The starting design was a nanobody of 118 residues, modelled against a bacterial DUF669 domain-containing protein. It sat on the target using all three complementarity-determining regions (CDRs) and part of its framework. Every structure and every effect on binding described here was computed rather than measured.

Target sequence: MPLKITATENTPLPTGEYRVELTAIELVDGQYGQQLRWTFAVHEHGKTLIVYSSPSPSLQSKCMRWASALLGRPIKAGETVDFEALVGRTAIATVVRKRKEDGTEYNAVDDLMPDSDGNPFQ

Starting nanobody: QWQLVESGGGLVQAGGSLRLSCTASGFTVSTNINGWYRQTAGNEREWVAFIYPGGYTKYADSVKGRFTISRDNAKNTVYLQMNSLKPEDTAVYYCATRSVGDPLKQSWGQGTPVTVSS

Structure prediction before any mutation:
């Protein structure tokens, strides 16, 4: 079997807006309680972003705002959201560069907005 | 290699029904985003309906309430049930599939023509 591995550069994305697609979402244990781990593929860039939110049920919470962006509609009070059913949905992410104390740059997601293009095949 | 084969197109009178089938090989329909598109002469291909791995569906406004996308995982087949057909639904219908996370990893069927007569 061939052992060929193509090398890639791991440079953070420039600050900007990107179409992202949810590829996984998991409930994980974090330092301060349970968190949702969101895995996004960044279209046209071959990059993956892993970001976290609380699992708070508040309509104003990050996880509910992000679910609303992926659904392309508001979430109503009393509505149950199946977060795993959002896999394959897209949103427009505001991606920024941030710097760690050691000077290393990484990407963070500031916000998600609905993807007004309803066409997953473009 | 991913392949899609459509069937079920044909001539139908307005108000009638058709069910389109799209049989897949080389991948499992439940792991992909699958959809139907249609194209009329002289126009761009337009999306009709999608079904996502978790079962979420999405419909174009022009077909909501009349068309239903579904899948049968045992037969590895995606369906489009088209009811209350109108002459405006006349088009070539295409089945399409793509990978979650990589929109460039996609495949399309050859198309099946549907004609709705008045």
């Amino acid at each position: 079997m061939p052992l060929k591995i193509t090398a890639t550069e791991n440079t953070p994305l420039p600050t900007g807006e990107y179409r992202v697609e949810l590829t996984a979402i998991e409930l994980v244990d974090g330092q301060y309680g349970q968190q949702l781990r969101w895995t996004f593929a960044v279209h046209e860039h071959g990059k993956t972003l892993i970001v976290y939110s609380s699992p708070s049920p508040s309509l104003q919470s990050k996880c509910m705002r992000w679910a609303s962006a992926l659904l392309g509609r508001p979430i109503k009070a009393g509505e149950t959201v199946d977060f795993e059913a959002l896999v394959g949905r897209t949103a427009i992410a505001t991606v920024v560069r941030k710097r760690k104390e050691d000077g290393t740059e990484y990407n963070a997601v500031d916000d998600l907005m609905p993807d007004s293009d309803g066409n997953p095949f473009q | 290699q991913w392949q899609l084969v459509e069937s079920g197109g044909g001539l139908v009178q307005a108000g009638g029904s058709l069910r389109l089938s799209c049989t897949a090989s080389g991948f499992t329909v439940s792991t992909n985003i699958n959809g139907w598109y249609r194209q009329t002469a002289g126009n761009e291909r337009e999306w009709v309906a999608f079904i996502y791995p978790g079962g979420y569906t999405k419909y174009a406004d022009s077909v909501k309430g009349r068309f239903t996308i579904s899948r049968d995982n045992a037969k590895n087949t995606v369906y489009l049930q088209m009811n209350s057909l109108k002459p405006e639904d006349t088009a070539v219908y295409y089945c399409a599939t793509r990978s979650v996370g990589d929109p460039l990893k996609q495949s399309w069927g050859q198309g099946t023509p549907v004609t709705v007569s008045s």

Numbering runs sequentially along each chain, not by an antibody scheme. Binder residues Y37, F50, A96, R98, Q106 and W108 gathered around F121, near the target's C terminus. I33 of CDR1 lay against target G88 and P120, while CDR2 covered target G88 and R89 and reached L71 and G118. CDR3 extended across target E21, T23, H43 and V87.

## Variant 1: Y52Q

Y52 in CDR2, which rested against target G88 and R89, was changed to glutamine. The binder bearing Y52Q was predicted to engage the target less tightly than the starting design, which remained the incumbent, or best design so far. The variant could not be placed reliably on the target. A flexible, polar amide probably covered this surface less well than a flat ring.

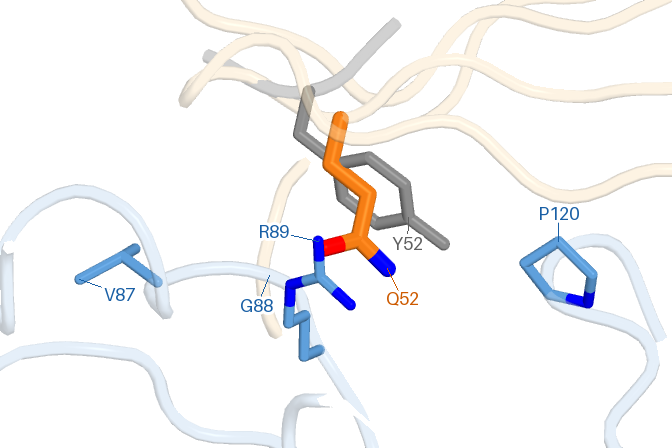
Y52Q is shown with the old side chain in gray, the new one in orange, and target V87, G88, R89 and P120 in blue. Throughout, dashed lines are the polar contacts of just the one model drawn; a bond that most other predictions lack is treated as absent in the text.

## Variant 2: K58R

K58 in CDR2, hydrogen-bonded to the backbone of target G118, became arginine. For K58R, the model expected binding to rise, and the mutation was carried forward. Arginine kept the hydrogen bond and also lay against target R89. This brought like charges together, but flat guanidinium groups can stack, and the added packing may have outweighed the repulsion.

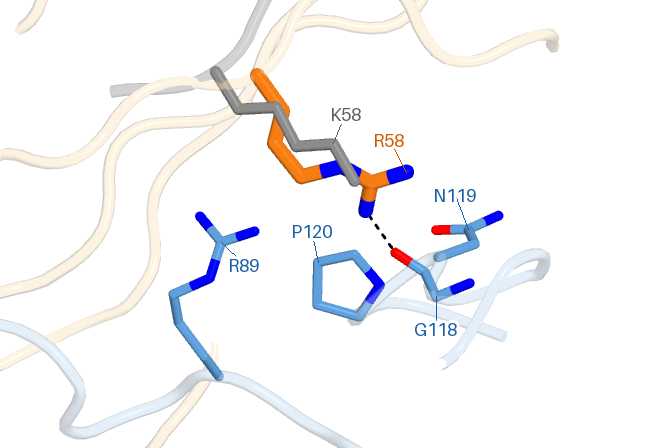
K58R is shown beside target R89, G118, N119 and P120.

## Variant 3: Y52V

Valine replaced the binder's Y52, whose ring covered target G88 and R89. After Y52V, the binder was predicted to bind more loosely than the incumbent, so tyrosine stayed. Valine still touched both residues, but the surrounding interface shifted. Among other changes, binder W47 gained contact with target P120, while binder F50 left target F121 and R58 lost its hydrogen bond to target G118. The larger ring may have helped to seat its neighbours.

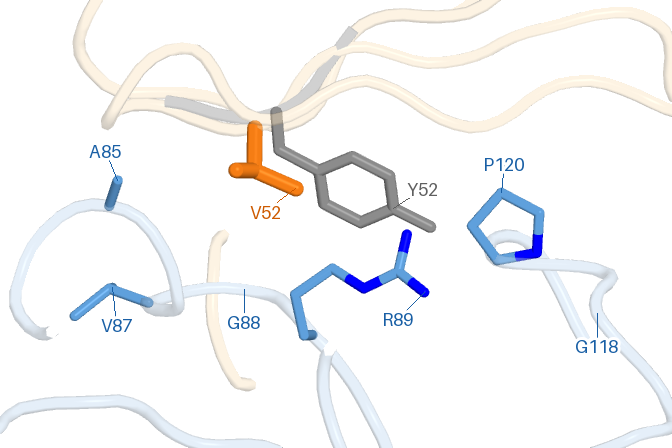
Y52V is shown with target A85, V87, G88, R89, G118 and P120.

## Variant 4: Y56G

Y56G removed a CDR2 side chain that leaned on target L71 and R89. With this mutation made, binding was expected to be better, and the variant became the incumbent. Glycine only grazed target A85 and R89, but the backbone of binder T57 now hydrogen-bonded to R89, and binder P53 took over from V100 against target V87. Losing the bulky ring, or gaining backbone freedom, probably let the loop settle closer.

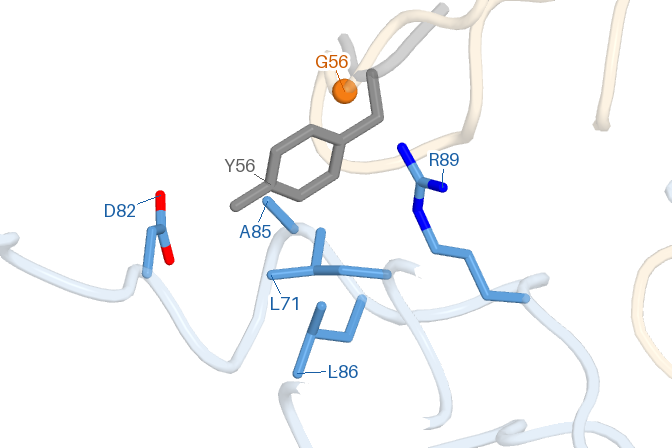
Y56G is shown near target L71, D82, A85, L86 and R89.

## Variant 5: R98I

Isoleucine replaced R98 in CDR3. The arginine had formed a salt bridge with target E21, hydrogen-bonded to the backbone of target P120, and pressed against P120 and F121. The binder bearing R98I was predicted to engage the target far less tightly than the incumbent and was set aside. No dependable model of the complex emerged. Isoleucine can supply neither a charge nor a side-chain hydrogen bond, which plausibly explained the loss.

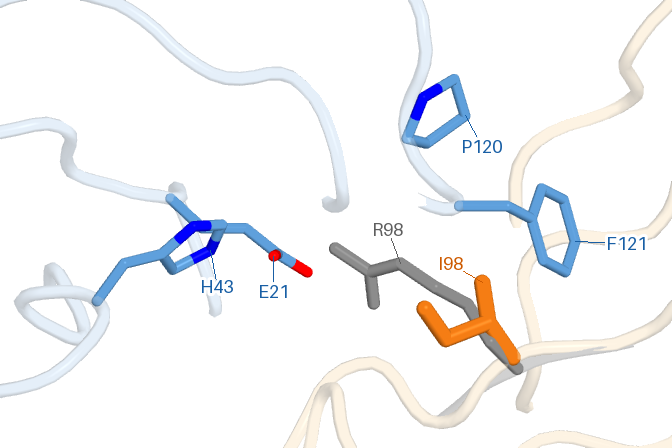
R98I is laid onto the earlier design's pose, with target E21, H43, P120 and F121.

## Variant 6: G101S

G101 in CDR3, whose backbone hydrogen-bonded to target E21, became serine. For G101S, the model expected binding to fall steeply, and glycine was retained. The variant's position on the target was uncertain. Even a small side chain may have crowded the target or disfavoured the backbone conformation needed to reach E21.

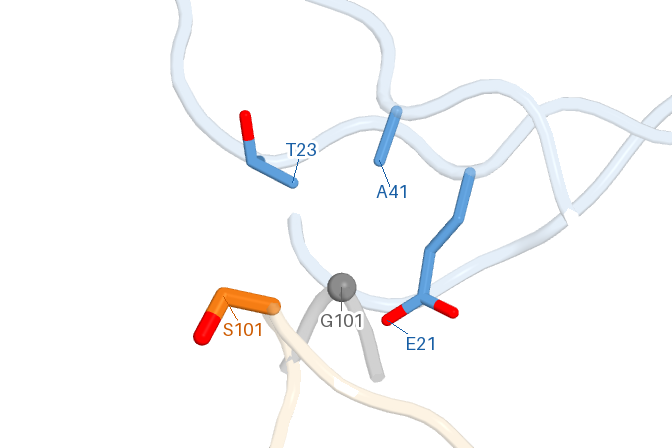
G101S is superimposed on the earlier design's pose, near target E21, T23 and A41.

## Variant 7: A96K

A96, at the base of CDR3 and in contact with target F121, became lysine. After A96K, the binder was expected to bind more loosely, and the incumbent stood. Lysine still touched F121, and binder I33, F50 and Y52 gained contacts along target residues 119 to 121. However, binder W108 lost contact with F121, and T57 lost its hydrogen bond to target R89. A long, charged side chain probably disturbed the largely nonpolar cluster around the target's ring.

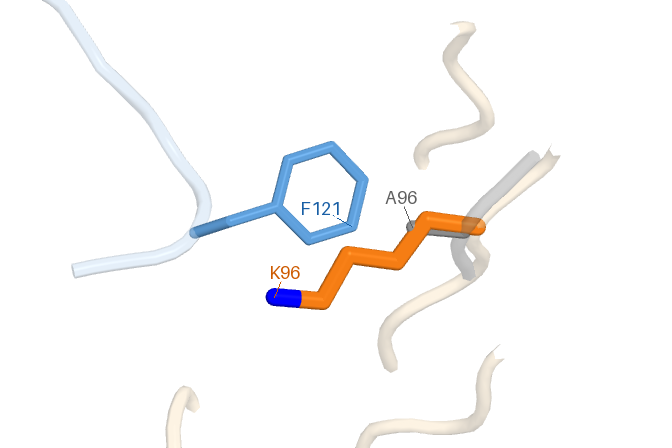
A96K is shown beside target F121.

## Variant 8: R98M

Methionine took the place of binder R98, which linked target E21 with P120 and F121. With R98M made, predicted binding was much poorer, and the mutation was dropped. The model found no convincing arrangement for the complex. Methionine is long and flexible but uncharged, so the result suggested that reach and packing could not replace arginine's polar interactions.

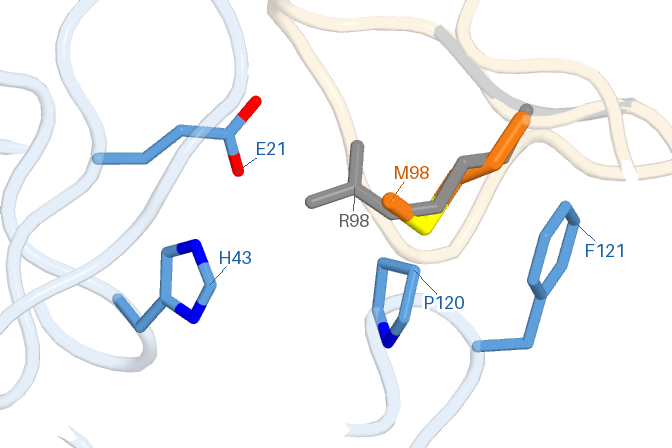
R98M is overlaid on the earlier design's pose, with target E21, H43, P120 and F121.

## Variant 9: R98L

R98L put leucine where the binder's arginine had paired with target E21 and lain against P120 and F121. This variant was computed to engage the target far less tightly than the incumbent, which was kept. Its binding geometry was unresolved. Leucine often suits proline and phenylalanine surfaces, but here it presumably left the carboxylate of E21 without a charged partner.

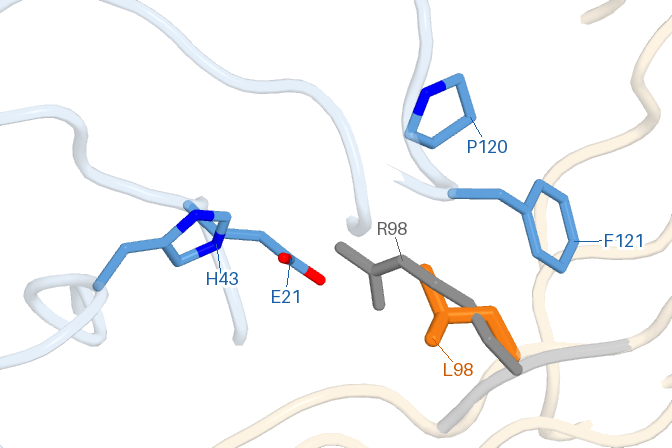
R98L is placed on the earlier design's pose, beside target E21, H43, P120 and F121.

## Variant 10: G101R

Arginine replaced binder G101, which met target E21 through a backbone hydrogen bond. For G101R, the model expected binding to fall sharply, so glycine stayed. There was no trustworthy structure to inspect. A positive charge near E21 might seem attractive, but the results for serine and arginine together suggested that this position had little tolerance for a side chain.

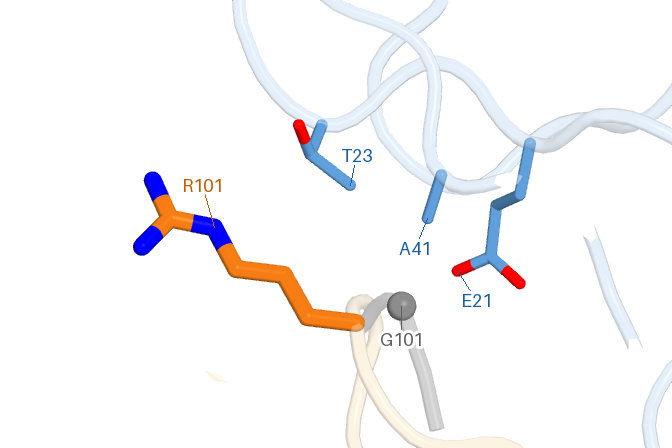
G101R is laid onto the earlier design's pose, with target E21, T23 and A41.

## Variant 11: G56A and R58S

Two CDR2 mutations came together, G56A and R58S. G56 had only brushed target A85 and R89, while R58 had sat close to R89 and hydrogen-bonded to the backbone of target G118. After these mutations, the binder was predicted to bind far more loosely, and neither was kept.

Alanine rested on target A85, and binder V100 regained target V87, but serine scarcely reached R89 and made no bond to G118. The shorter side chain at 58 or reduced flexibility at 56 could have been responsible, as neither mutation was tested alone.

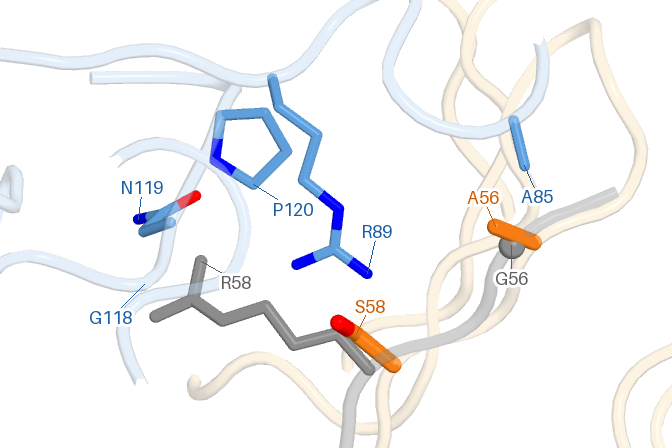
G56A and R58S are shown with target A85, R89, G118, N119 and P120.

## Variant 12: R98V

Valine was substituted for binder R98, the partner of target E21, P120 and F121. With R98V made, binding was expected to be much poorer, and the incumbent was unchanged. The model could not settle on a placement. Short and nonpolar, valine was unlikely to span the distance between E21 and P120, and its side chain could hydrogen-bond to neither.

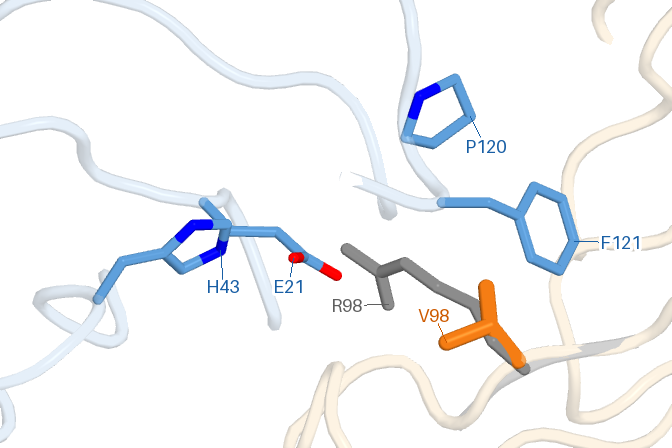
R98V is superimposed on the earlier design's pose, near target E21, H43, P120 and F121.

## Variant 13: A96Y and S99H

A96Y and S99H enlarged two CDR3 residues. A96 had lain against target F121, and S99 had made only glancing contact with target E21. The binder bearing both was predicted to engage the target far less tightly than the incumbent and was discarded. Its contacts could not be assigned with confidence. Crowding around F121 would agree with the result for A96K, although the histidine may also have disturbed the loop.

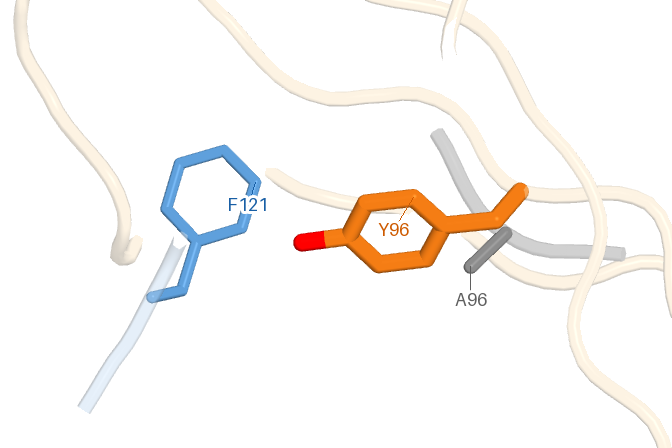
A96Y is shown beside target F121.

## Variant 14: G56K and R98E

G56K added a positive charge in CDR2, where glycine had skimmed target A85 and R89. R98E reversed the charge of the CDR3 residue that held target E21, P120 and F121. For this pair, the model expected binding to fall a long way, and both were rejected. No reliable complex was obtained. Glutamate probably repelled E21, and lysine may have repelled R89, but their contributions could not be separated.

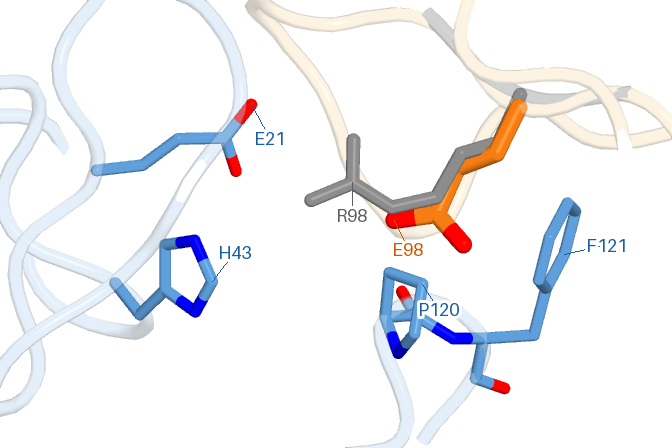
R98E is overlaid on the earlier design's pose, with target E21, H43, P120 and F121.

## Variant 15: F50L and R58E

F50L and R58E both altered CDR2. F50 had touched target P120 and F121, while R58 had bonded to the backbone of target G118 and sat near the like charge of R89. After these mutations, the binder was predicted to bind more tightly, and it became the incumbent.

Leucine preserved the contacts with P120 and F121, and glutamate lay against R89 and formed a salt bridge with it. The bond to G118 disappeared, as did that between binder T57 and target R89. Turning repulsion into attraction plausibly outweighed these losses, although leucine may have contributed too.

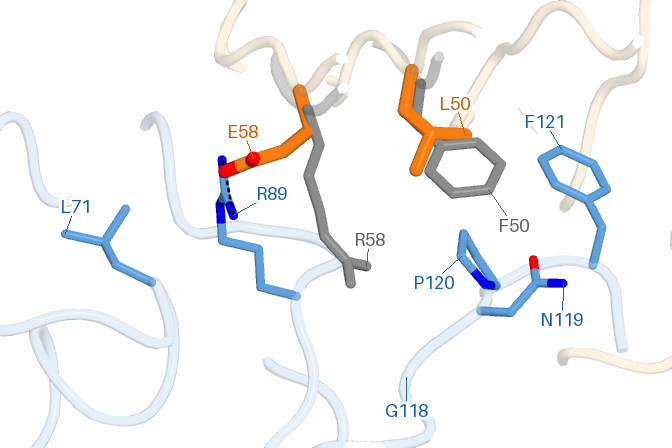
F50L and R58E are shown with target L71, R89, G118, N119, P120 and F121.

## Variant 16: T97K

T97 in CDR3, which had only marginal contact with target F121, became lysine. With T97K made, binding was expected to be much poorer, so threonine was retained. The variant had no well-defined position on the target, and the old contact did not explain so large an effect. Lysine may have distorted the base of the loop next to R98.

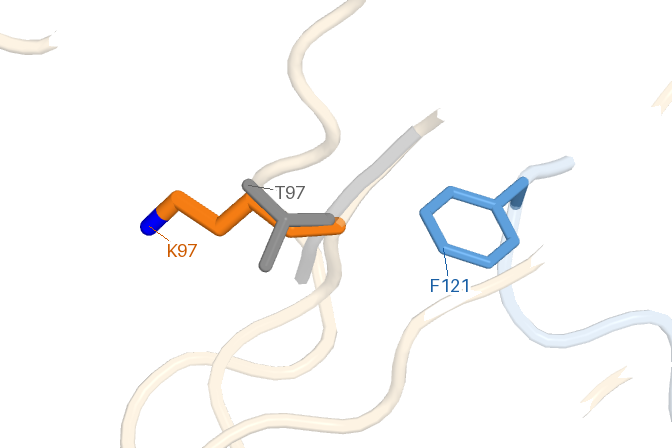
T97K is laid onto the earlier design's pose, beside target F121.

## The resulting design

The best design was variant 15, which differed from the start by F50L, Y56G and K58E. Its predicted binding was far better than that of the starting design, and its interface was modelled with moderate confidence.

Final nanobody: QWQLVESGGGLVQAGGSLRLSCTASGFTVSTNINGWYRQTAGNEREWVALIYPGGGTEYADSVKGRFTISRDNAKNTVYLQMNSLKPEDTAVYYCATRSVGDPLKQSWGQGTPVTVSS

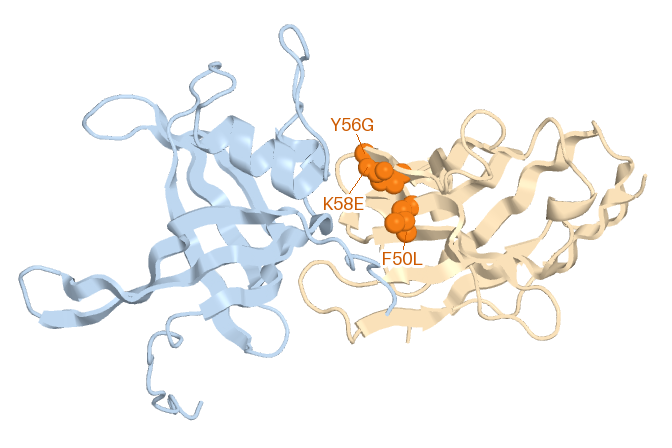
The whole final complex is shown with the target in pale blue, the binder in pale orange, and side chains that differ from the start as orange spheres.

Against this target, the predictions favor a binder that holds target E21 from CDR3, with arginine at 98 for the salt bridge and glycine at 101 for the backbone hydrogen bond. They favor a largely nonpolar enclosure for target P120 and F121, formed here by binder I33, Y37, L50, R98, Q106, W108 and a small alanine at 96. Near target G88 and R89, they favor tyrosine at 52, glycine at 56, and a side chain at 58 long enough to engage R89, the best combination tried being glutamate there with leucine at 50. They argue against nonpolar or acidic residues at 98, side chains at 101, smaller replacements for the ring at 52, and long or bulky residues at 96 and 97.